Designing a minibinder against an archaeal ThiI AANH domain protein

The target is a ThiI AANH domain-containing protein from a Candidatus Diapherotrites archaeon, and the sequence used here may be a single domain of it. The binder is a minibinder of 76 residues.

Target sequence: MKLLLLISGGIDSPVAGALALEKKHALSAIHFHNHPFTDSANKEKAISAVEILVRKFKKPINLYIINHGKSLVEIAKNCDRKLNCVLCRRMMLRVSEKIAELENCSALLTGESLAQVASQTLWNLQAEHSATKMQIVRPLLGLDKLEIERLGRDFGTFDNSIRPALCCNIVPSQPSTHSRIEQVEAEEKKMNLQEIVQNSLNSKELLQIKP

Starting binder: MTEELIEEIKEAVNFHYEIMGDPPSGFSIRRDDRQVFNALQLPDGIVRIYDGDEIILEVKKDEDGELIVLKNNLKQ

Structure prediction before any mutation:
């Protein structure tokens, strides 16, 4: 099958991608660049992660870079701060669905796991997934941090992932851990979702990464 | 009704098994426009299906590769 990997400069998403490639699936990838809230280091780490995967598995990967910064501004301006992470992820999933259609992907692939990030709860994942009609493969969901780190070392992505990068500063000190779909949808009515998604898609940059 | 939902969930579980195989995994199931479940694969091969944080179904592949229901908390 072909999957669209949501790739970041972190430890988890490159490991999720490697697991799918090990199972002989094809990948395209999408990276959400949070300019200007983060420097270019996270984008560079994401590109390097895809290069490592292409080199290791000998398979080309189309990588889309999306400017997500305007979406973050709209969420921060208009919405309940405790819901920022869920709202941000819902926007990413809407854009990812469109790129997955373009790349003929059968499902989305993410590196999310429970309890590693305060916003990664079963309630929040349910609320996030409600933004897309695509199936989402979450191969790390039940793994702990040490298991994921070990896989990252085994696949050769770990050292790239631990390179320093600035964190997004819009994450609240007490994010919601029990986001309900109705609450999230009510916040989204405060924004022009179609315009935000289209602006993100218009920002896309394609990198064709080959062995 | 409930039987129909169980069969749809089993089809989604089998779809994710086709993608990831036997390694421990999690996934999300989209049934229709509004209904989403999360699934965790436990170390003993049980797939636990959640609606929010409530366990609604547990399934496991038998020796013939068929999904059998071990626990059913779905309401009639």
């Amino acid at each position: 099958m072909k999957l669209l990997l949501l790739i970041s400069g972190g430890i988890d998403s490159p490991v999720a991608g490697a697991l799918a490639l090990e199972k002989k699936h094809a990948l395209s990838a999408i990276h959400f660049h949070n300019h200007p809230f983060t420097d270019s280091a996270n984008k560079e780490k994401a590109i390097s992660a895809v290069e490592i995967l292409v080199r290791k598995f000998k398979k080309p990967i189309n990588l889309y870079i999306i400017n997500h910064g305007k979406s973050l501004v709209e969420i921060a301006k208009n919405c309940d701060r405790k819901l920022n992470c869920v709202l941000c992820r819902r926007m990413m999933l809407r854009v990812s669905e469109k790129i997955a259609e373009l790349e003929n992907c059968s499902a989305l692939l993410t590196g999310e796991s429970l309890a590693q990030v305060a916003s990664q709860t079963l309630w929040n994942l349910q609320a996030e997934h409600s933004a897309t009609k695509m199936q989402i493969v979450r191969p790390l969901l039940g793994l702990d941090k040490l298991e994921i780190e070990r896989l990252g070392r085994d696949f050769g992505t770990f050292d790239n992932s631990i390179r320093p990068a600035l964190c997004c500063n819009i994450v609240p000190s007490q994010p919601s851990t029990h986001s309900r779909i109705e609450q999230v949808e009510a916040e989204e009515k405060k924004m022009n979702l179609q315009e935000i998604v289209q602006n993100s898609l218009n920002s896309k940059e394609l990198l064709q990464i080959k062995p | 009704m409930t039987e129909e939902l169980i069969e749809e969930i089993k089809e989604a579980v089998n779809f994710h098994y086709e993608i990831m195989g036997d390694p421990p995994s999690g996934f999300s199931i989209r049934r229709d426009d509004r209904q989403v479940f999360n699934a965790l694969q436990l170390p003993d091969g049980i797939v636990r299906i959640y609606d929010g944080d409530e366990i609604i179904l547990e399934v496991k592949k038998d020796e013939d590769g068929e999904l059998i229901v071990l626990k059913n908390n779905l309401k009639q």

The site centres on an exposed target strand containing Ile136, Val137 and Arg138. On one side lies a largely nonpolar patch formed by Met1, Leu3, Leu19, Val137 and Pro139, bordered by Lys23, His25 and Gln135. On the other, a helix presents Leu122, Trp123, Gln126, His129 and Ser130 and leads into a loop carrying Lys133. The starting binder pairs its first strand with the target strand, lays its first helix on the patch, and rests its sheet against the target helix.

All structures and outcomes here come from computation, and nothing has been measured in the laboratory. Each candidate carries mutations in the binder and is compared with the reference, the best design up to that point.

Candidate 1. The mutation is Arg30 to Ile, in the binder's first strand. The arginine hydrogen-bonds to the target backbone at His129, Ser130 and Thr132, and packs against Ser130 and Lys133. Predicted affinity increases, and this candidate becomes the reference. Ile30 lies against His129, Lys133 and Gln135 and keeps a backbone hydrogen bond to Gln135. Meanwhile the binder's Arg34 forms hydrogen bonds to the target backbone at Ser130 and Ala131. Isoleucine is well suited to strands, and Arg34 appears to take over the polar role, so the gain may belong to this local rearrangement as a whole.

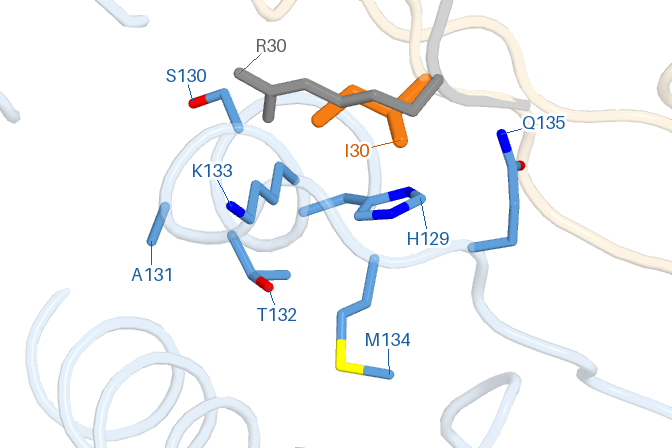
Arg30 to Ile beside target His129, Ser130, Lys133 and Gln135, with the old side chain gray, the new one orange and target residues blue. Throughout, dashed lines are the polar contacts of just the one model drawn; a bond that most other predictions lack is treated as absent in the text.

Candidate 2. Two mutations come together: Tyr17 to His in the first helix and Ile29 to Phe in the first strand. Tyr17 has no stable contact with the target, and Ile29 only grazes His129 and Gln135. The candidate ranks better, and both mutations are carried forward. His17 also stays clear of the target, whereas Phe29 packs against Gln135. The binder helix gains contacts from Ala12 to Gln135, Phe15 to Ser106 and Glu18 to Met1, although binder His16 and Ser25 lose some of theirs. The larger ring may fill space beside Gln135 and help seat the helix, but neither mutation is tested alone.

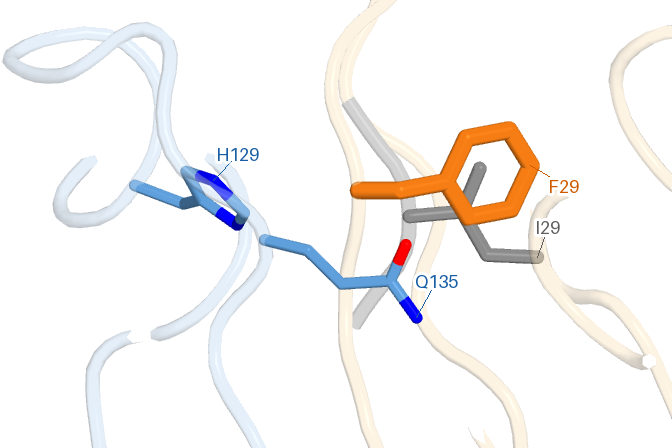
Ile29 to Phe, with target His129 and Gln135.

Candidate 3. Ile30 goes back to Arg, and Arg34, in the second strand, changes to Lys. In the reference, Ile30 rests on the target's Ser130 and Lys133, and Arg34 now makes a salt bridge with Glu185. Predicted affinity is essentially unchanged, so the reference stays. Arg30 regains a hydrogen bond to the Ser130 backbone, but Lys34 only brushes Glu185, and binder Ser28 loses its hydrogen bond to His129. These changes may cancel, or each may matter little.

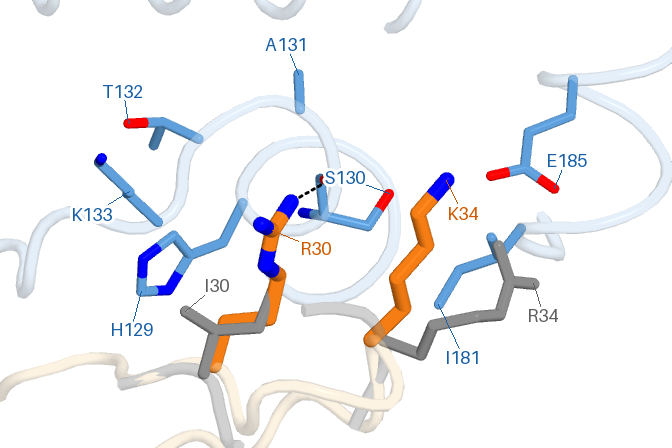
Ile30 to Arg and Arg34 to Lys, with target Ser130, Thr132, Lys133, Ile181 and Glu185.

Candidate 4. Here the mutations are Gly26 to Trp in the first strand and Asp33 to Tyr in the loop that follows it. Gly26 pairs its backbone with that of target Arg138, and Asp33 forms a salt bridge with Lys133. The modelled interface deteriorates sharply, and the candidate is dropped. Trp26 reaches Leu114, Leu122, Leu141 and Gly142, but the backbone pairing with Arg138 disappears, as does that of binder Ser28 with Ile136. Tyr33 loses the salt bridge. The bulky indole probably pries the strands apart at a cost that its nonpolar contacts cannot repay, though the lost charge may also contribute.

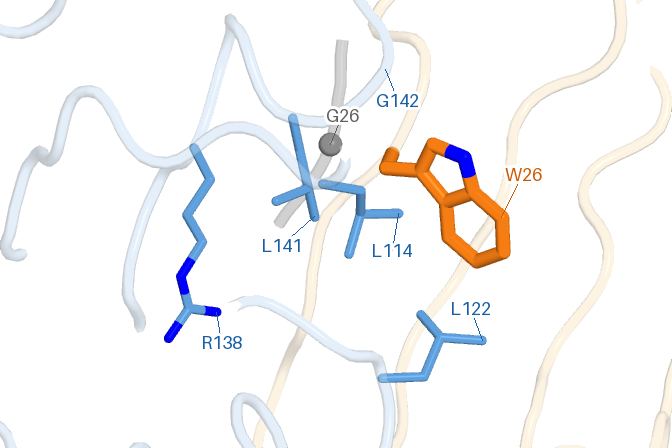
Gly26 to Trp, with target Leu114, Leu122, Arg138, Leu141 and Gly142.

Candidate 5. Ala12 to Gly, in the first helix, is combined with Gly52 to Val, in the loop after the third strand. Both original residues make backbone hydrogen bonds, Ala12 to target Gln135 and Gly52 to Gln126. This design is predicted to bind much more weakly and is set aside. Both bonds vanish, Val52 leans on Trp123 instead, and the contacts gained by binder Phe15, Glu18 and Phe29 in candidate 2 are lost. Glycine tends to destabilize a helix, while valine fits poorly into turn conformations open to glycine, so either mutation could be responsible.

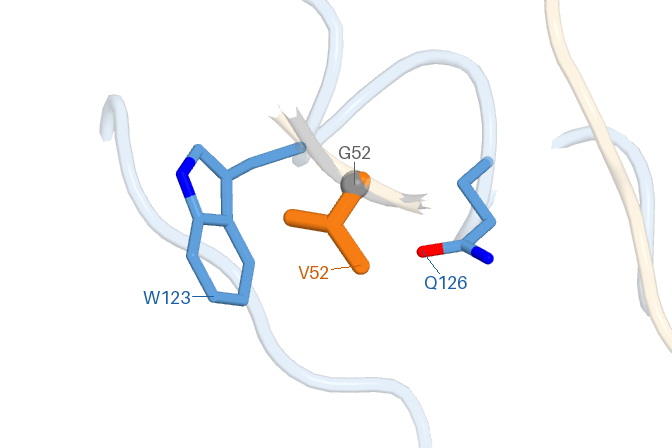
Gly52 to Val, with target Trp123 and Gln126.

Candidate 6. The mutations are Phe15 to Leu, Pro23 to Met and Ile30 to Arg. From the helix, Phe15 touches the target's Met1, Ser106, Ala107 and Gln135. Pro23, in the next loop, makes only slight contact with Lys23, and Ile30 lies on Ser130 and Lys133. The modelled interface improves, and the new reference takes all three mutations. Leu15 retains Met1 and Gln135, and Arg30 again bonds to the Ser130 backbone. Met23 packs against target Leu19 and Lys23, and binder Met20 now packs on Lys23 too, while Glu18, Ile19 and Asp53 each give up some contact. A long, flexible nonpolar side chain at position 23 plausibly extends coverage of the patch, but the credit cannot be divided among the three.

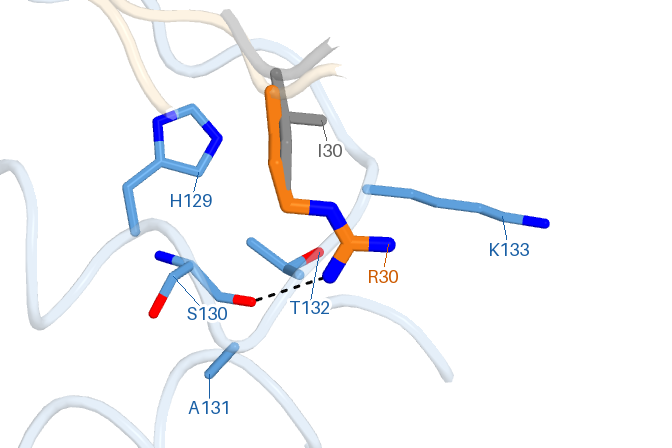
Ile30 to Arg, with target His129, Ser130, Ala131, Thr132 and Lys133.

Candidate 7. Glu18 to Leu is paired with Arg34 to Lys. Glu18 sits on the helix at the rim of the interface, just reaching target Met1 and His25, and Arg34 has its salt bridge to Glu185. The candidate ranks about level with the reference, which is retained. Leu18 is as marginal as the glutamate, and this time Lys34 keeps the salt bridge. Either positive side chain seems adequate here.

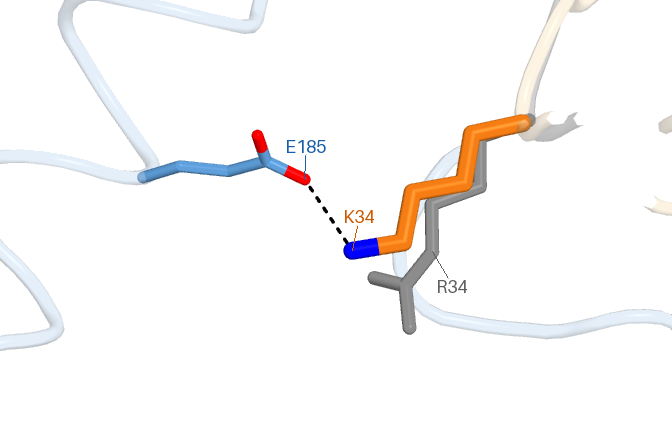
Arg34 to Lys, with target Glu185.

Candidate 8. Glu18 to Leu is now made alone, replacing the side chain that skims the target's Met1 and His25. Predicted affinity holds steady, and the mutation is not kept. Leucine comes no closer to packing on either residue, and a nonpolar group probably earns little unless it is buried. The result also suggests that candidate 7 was not hiding two opposing effects.

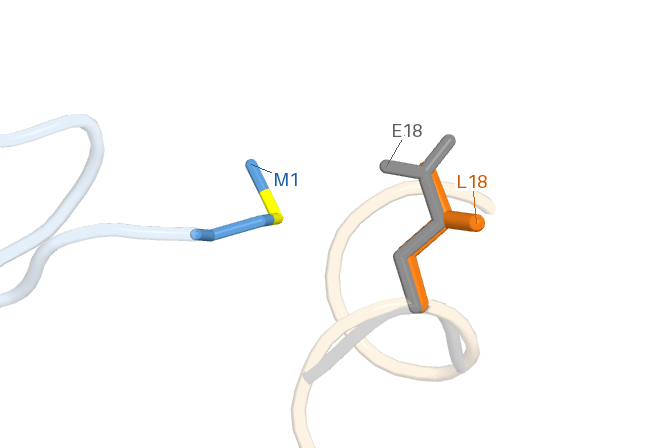
Glu18 to Leu, with target Met1.

Candidate 9. Glu66 changes to Lys and Ile68 to Val, both in the binder's fifth strand, where neither has a lasting contact with the target. The ranking hardly moves, and the reference stands. The new residues also remain off the interface, although binder Glu18 settles against Met1. Even a charge reversal appears to be tolerated this far from the site.

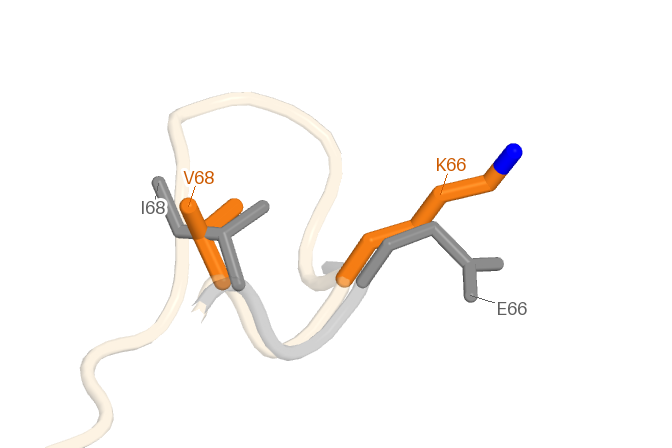
Glu66 to Lys and Ile68 to Val, with no target residue near enough to be drawn.

Candidate 10. The second strand receives Arg34 to Ile, Asn38 to Gly and Leu40 to Ile. Arg34 pairs with target Glu185, Asn38 packs on Leu122 and hydrogen-bonds to its backbone, and Leu40 packs on Leu141. Predicted affinity decreases, so none of these is adopted. Ile34 cannot form a salt bridge and only grazes Ile181, Gly38 loses hold of the target, and Ile40 scarcely reaches Leu141. Binder Gly52 also loses its bond to Gln126. The sheet seems to loosen along this side of the site, with no single mutation identifiable as the cause.

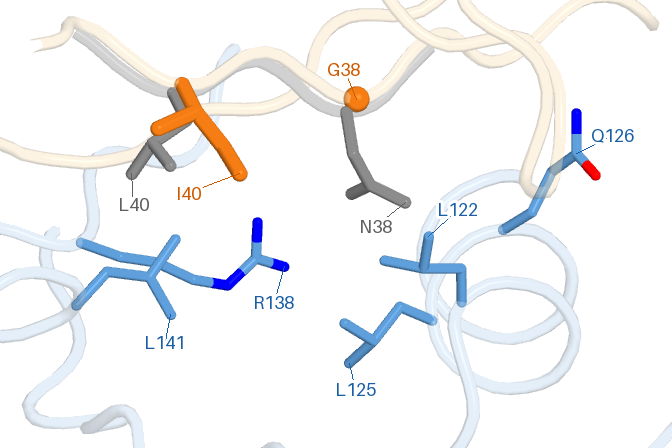
Asn38 to Gly and Leu40 to Ile, with target Leu122, Leu125, Gln126, Arg138 and Leu141.

Candidate 11. The helix is changed by Leu15 to Val and His16 to Arg. Leu15 packs against the target's Met1 and Gln135, while His16 lightly touches Gln135 and Val137. The candidate ranks far worse and is discarded. Val15 no longer reaches Met1, and both new residues merely brush Gln135. Binder Met20 loses its contacts with Lys23, and Phe29 its packing on Gln135, despite a new bond from Asn38 to Arg138. Valine is shorter than leucine and less favorable in a helix, and arginine brings a charge next to a nonpolar patch. Both could unseat the helix.

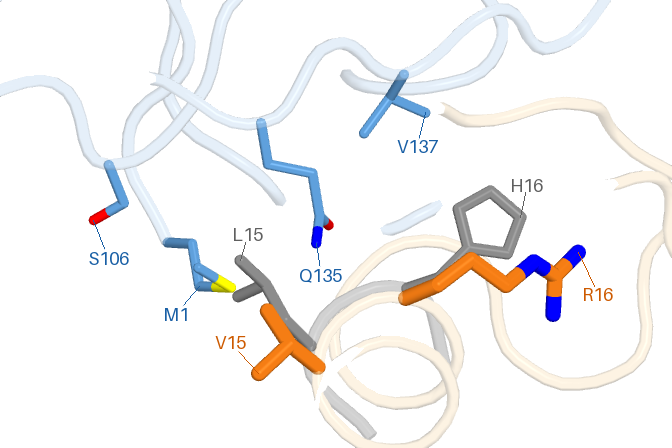
Leu15 to Val and His16 to Arg, with target Met1, Ser106, Gln135 and Val137.

Candidate 12. The single mutation is Phe27 to Leu, in the first strand. The ring has only glancing contacts along the target strand from Gln135 to Arg138. The design is predicted to bind more weakly, and Phe27 stays. Leu27 grazes only Gln135 and Ile136. Binder Ser28 loses its hydrogen bond to His129, while Glu18 gains contact with Met1 and Asp53 bonds to Trp123. These small shifts do not clearly explain the result; the ring may help by supporting the binder's own fold at the paired strand.

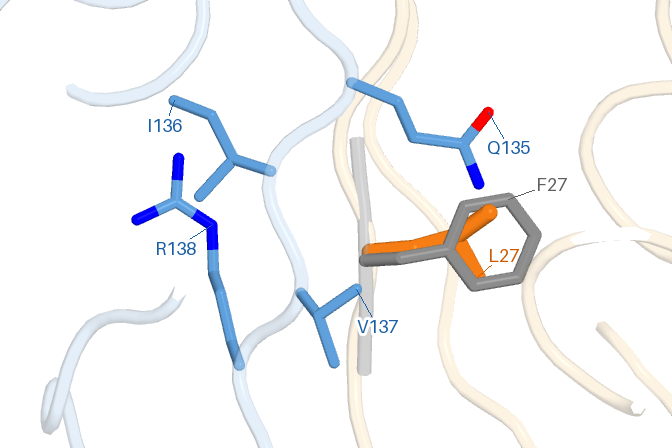
Phe27 to Leu, with target Gln135, Ile136, Val137 and Arg138.

Candidate 13. Leu15 to Ala and Glu18 to Asp shorten two helix side chains. Leu15 sits against target Met1 and Gln135, and Glu18 is at the fringe of Met1 and His25. Predicted affinity decreases steeply, leaving the reference in place. Ala15 loses Met1 and hardly touches Gln135, while Asp18 remains peripheral. Binder Asn38 again gains a bond to Arg138. Together with candidate 11, this suggests that position 15 needs enough length to reach Met1, although aspartate's poor fit in helices may add to the loss.

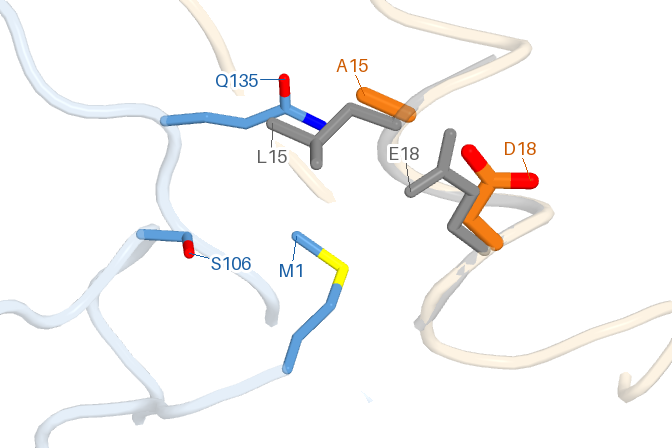
Leu15 to Ala and Glu18 to Asp, with target Met1, Ser106 and Gln135.

Candidate 14. Asp32 to Glu, in a loop, accompanies Leu67 to Val and Ile68 to Val in the fifth strand. None of the original residues holds a contact with the target. The modelled interface is much the same, and the mutations are not carried forward. Their side chains make no stable target contacts either, as expected for conservative changes outside the binding surface.

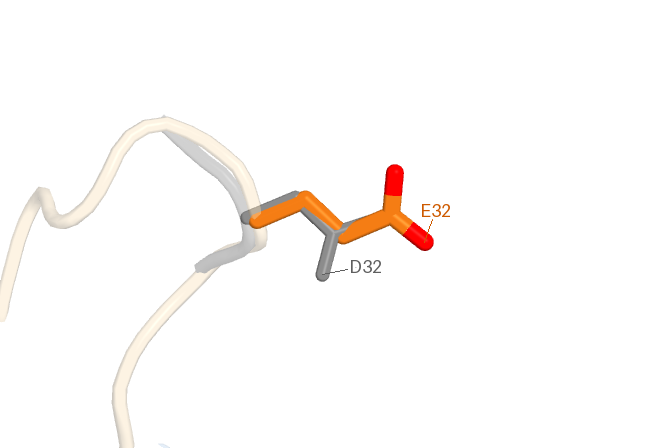
Asp32 to Glu, with no target residue close enough to show.

Candidate 15. Leu15 returns to Phe, and Met20, further along the helix, changes to Gln. Leu15 contacts the target's Met1 and Gln135. Met20 packs on Lys23, Val137 and Pro139, and its backbone hydrogen-bonds to Lys23. The candidate ranks worse and is not retained. Phe15 recovers Ser106 and Ala107, but Gln20 keeps only Val137 and Pro139, and binder Met23 comes away from both Leu19 and Lys23. A polar amide probably suits this patch less well than methionine does. The larger ring at position 15 could also shift the helix, so the cause remains shared or uncertain.

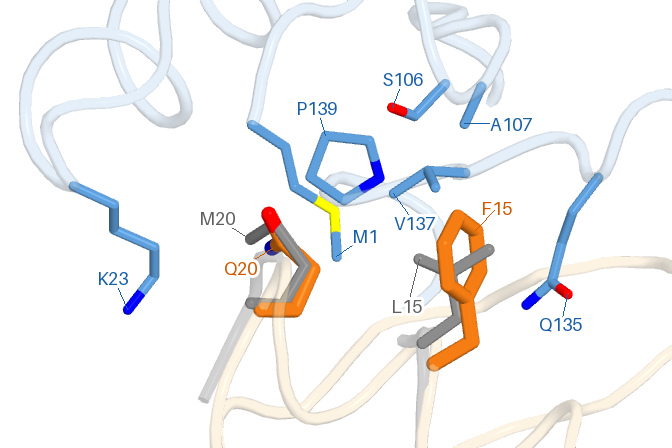
Leu15 to Phe and Met20 to Gln, with target Met1, Lys23, Ser106, Ala107, Gln135, Val137 and Pro139.

Candidate 16. The mutation is Lys61 to Arg, in the fourth strand, where the lysine has no persistent target contact. Predicted affinity shows no clear change, and the reference is kept. Arg61 preserves the charge and likewise stays off the target, so it has little means of affecting the interface.

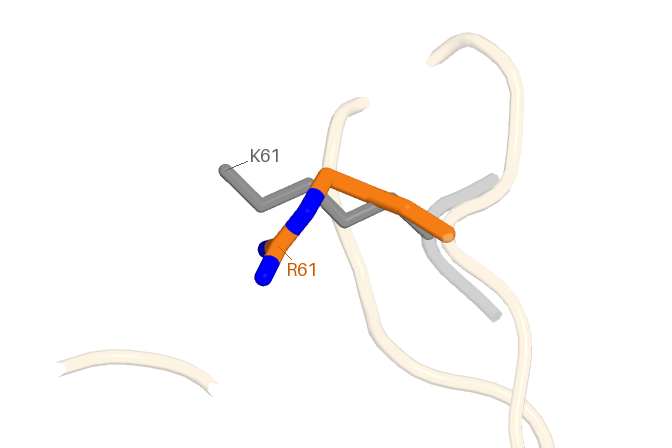
Lys61 to Arg, with no target residue within drawing range.

The best design overall is candidate 6. It ranks far better than the starting binder, and its interface is predicted with confidence. It differs from the start by Phe15 to Leu, Tyr17 to His, Pro23 to Met and Ile29 to Phe, with position 30 back at arginine.

Final binder: MTEELIEEIKEAVNLHHEIMGDMPSGFSFRRDDRQVFNALQLPDGIVRIYDGDEIILEVKKDEDGELIVLKNNLKQ

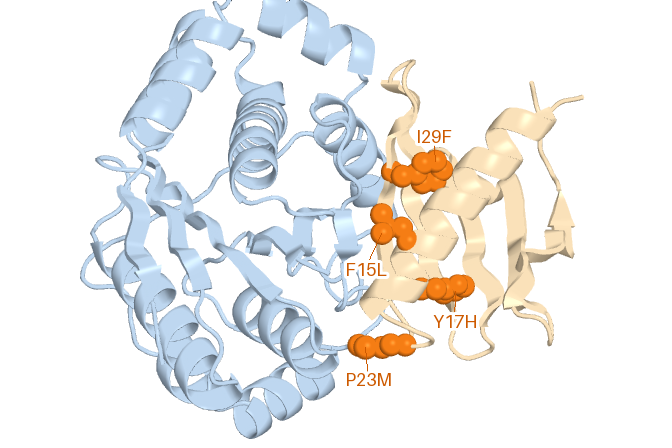
The final complex, with the target pale blue, the binder pale orange and the side chains that differ from the start as orange spheres.

For this target, the predictions favor a binder that keeps its strand pairing intact, with Gly26 against target Arg138 and Ser28 against Ile136. Aromatic residues at binder positions 27 and 29 accompany that pairing. Over the target's nonpolar patch, they favor substantial nonpolar side chains: Leu15 reaching Met1, Ile19 on Met1, Leu3 and Val137, Met20 on Val137 and Pro139, and Met23 on Leu19 and Lys23.

Along the other side, the favored design has Val36 on the target helix, Asn38 bonding to the Leu122 backbone, Leu40 on Leu141, and Asp51 and Gly52 bonding to Gln126. Position 30 accommodates Ile or Arg, depending on context, and position 34 accepts Arg or Lys near Glu185.

The predictions argue against bulk at position 26, short side chains at 15, a polar residue at 20, leucine at 27, glycine at 12 or 38, and valine at 52. Of these, only the mutation at 27 is tested alone, so the other warnings are inferences from combinations. Leucine at the rim position 18 and the mutations tried away from the interface bring no predicted gain.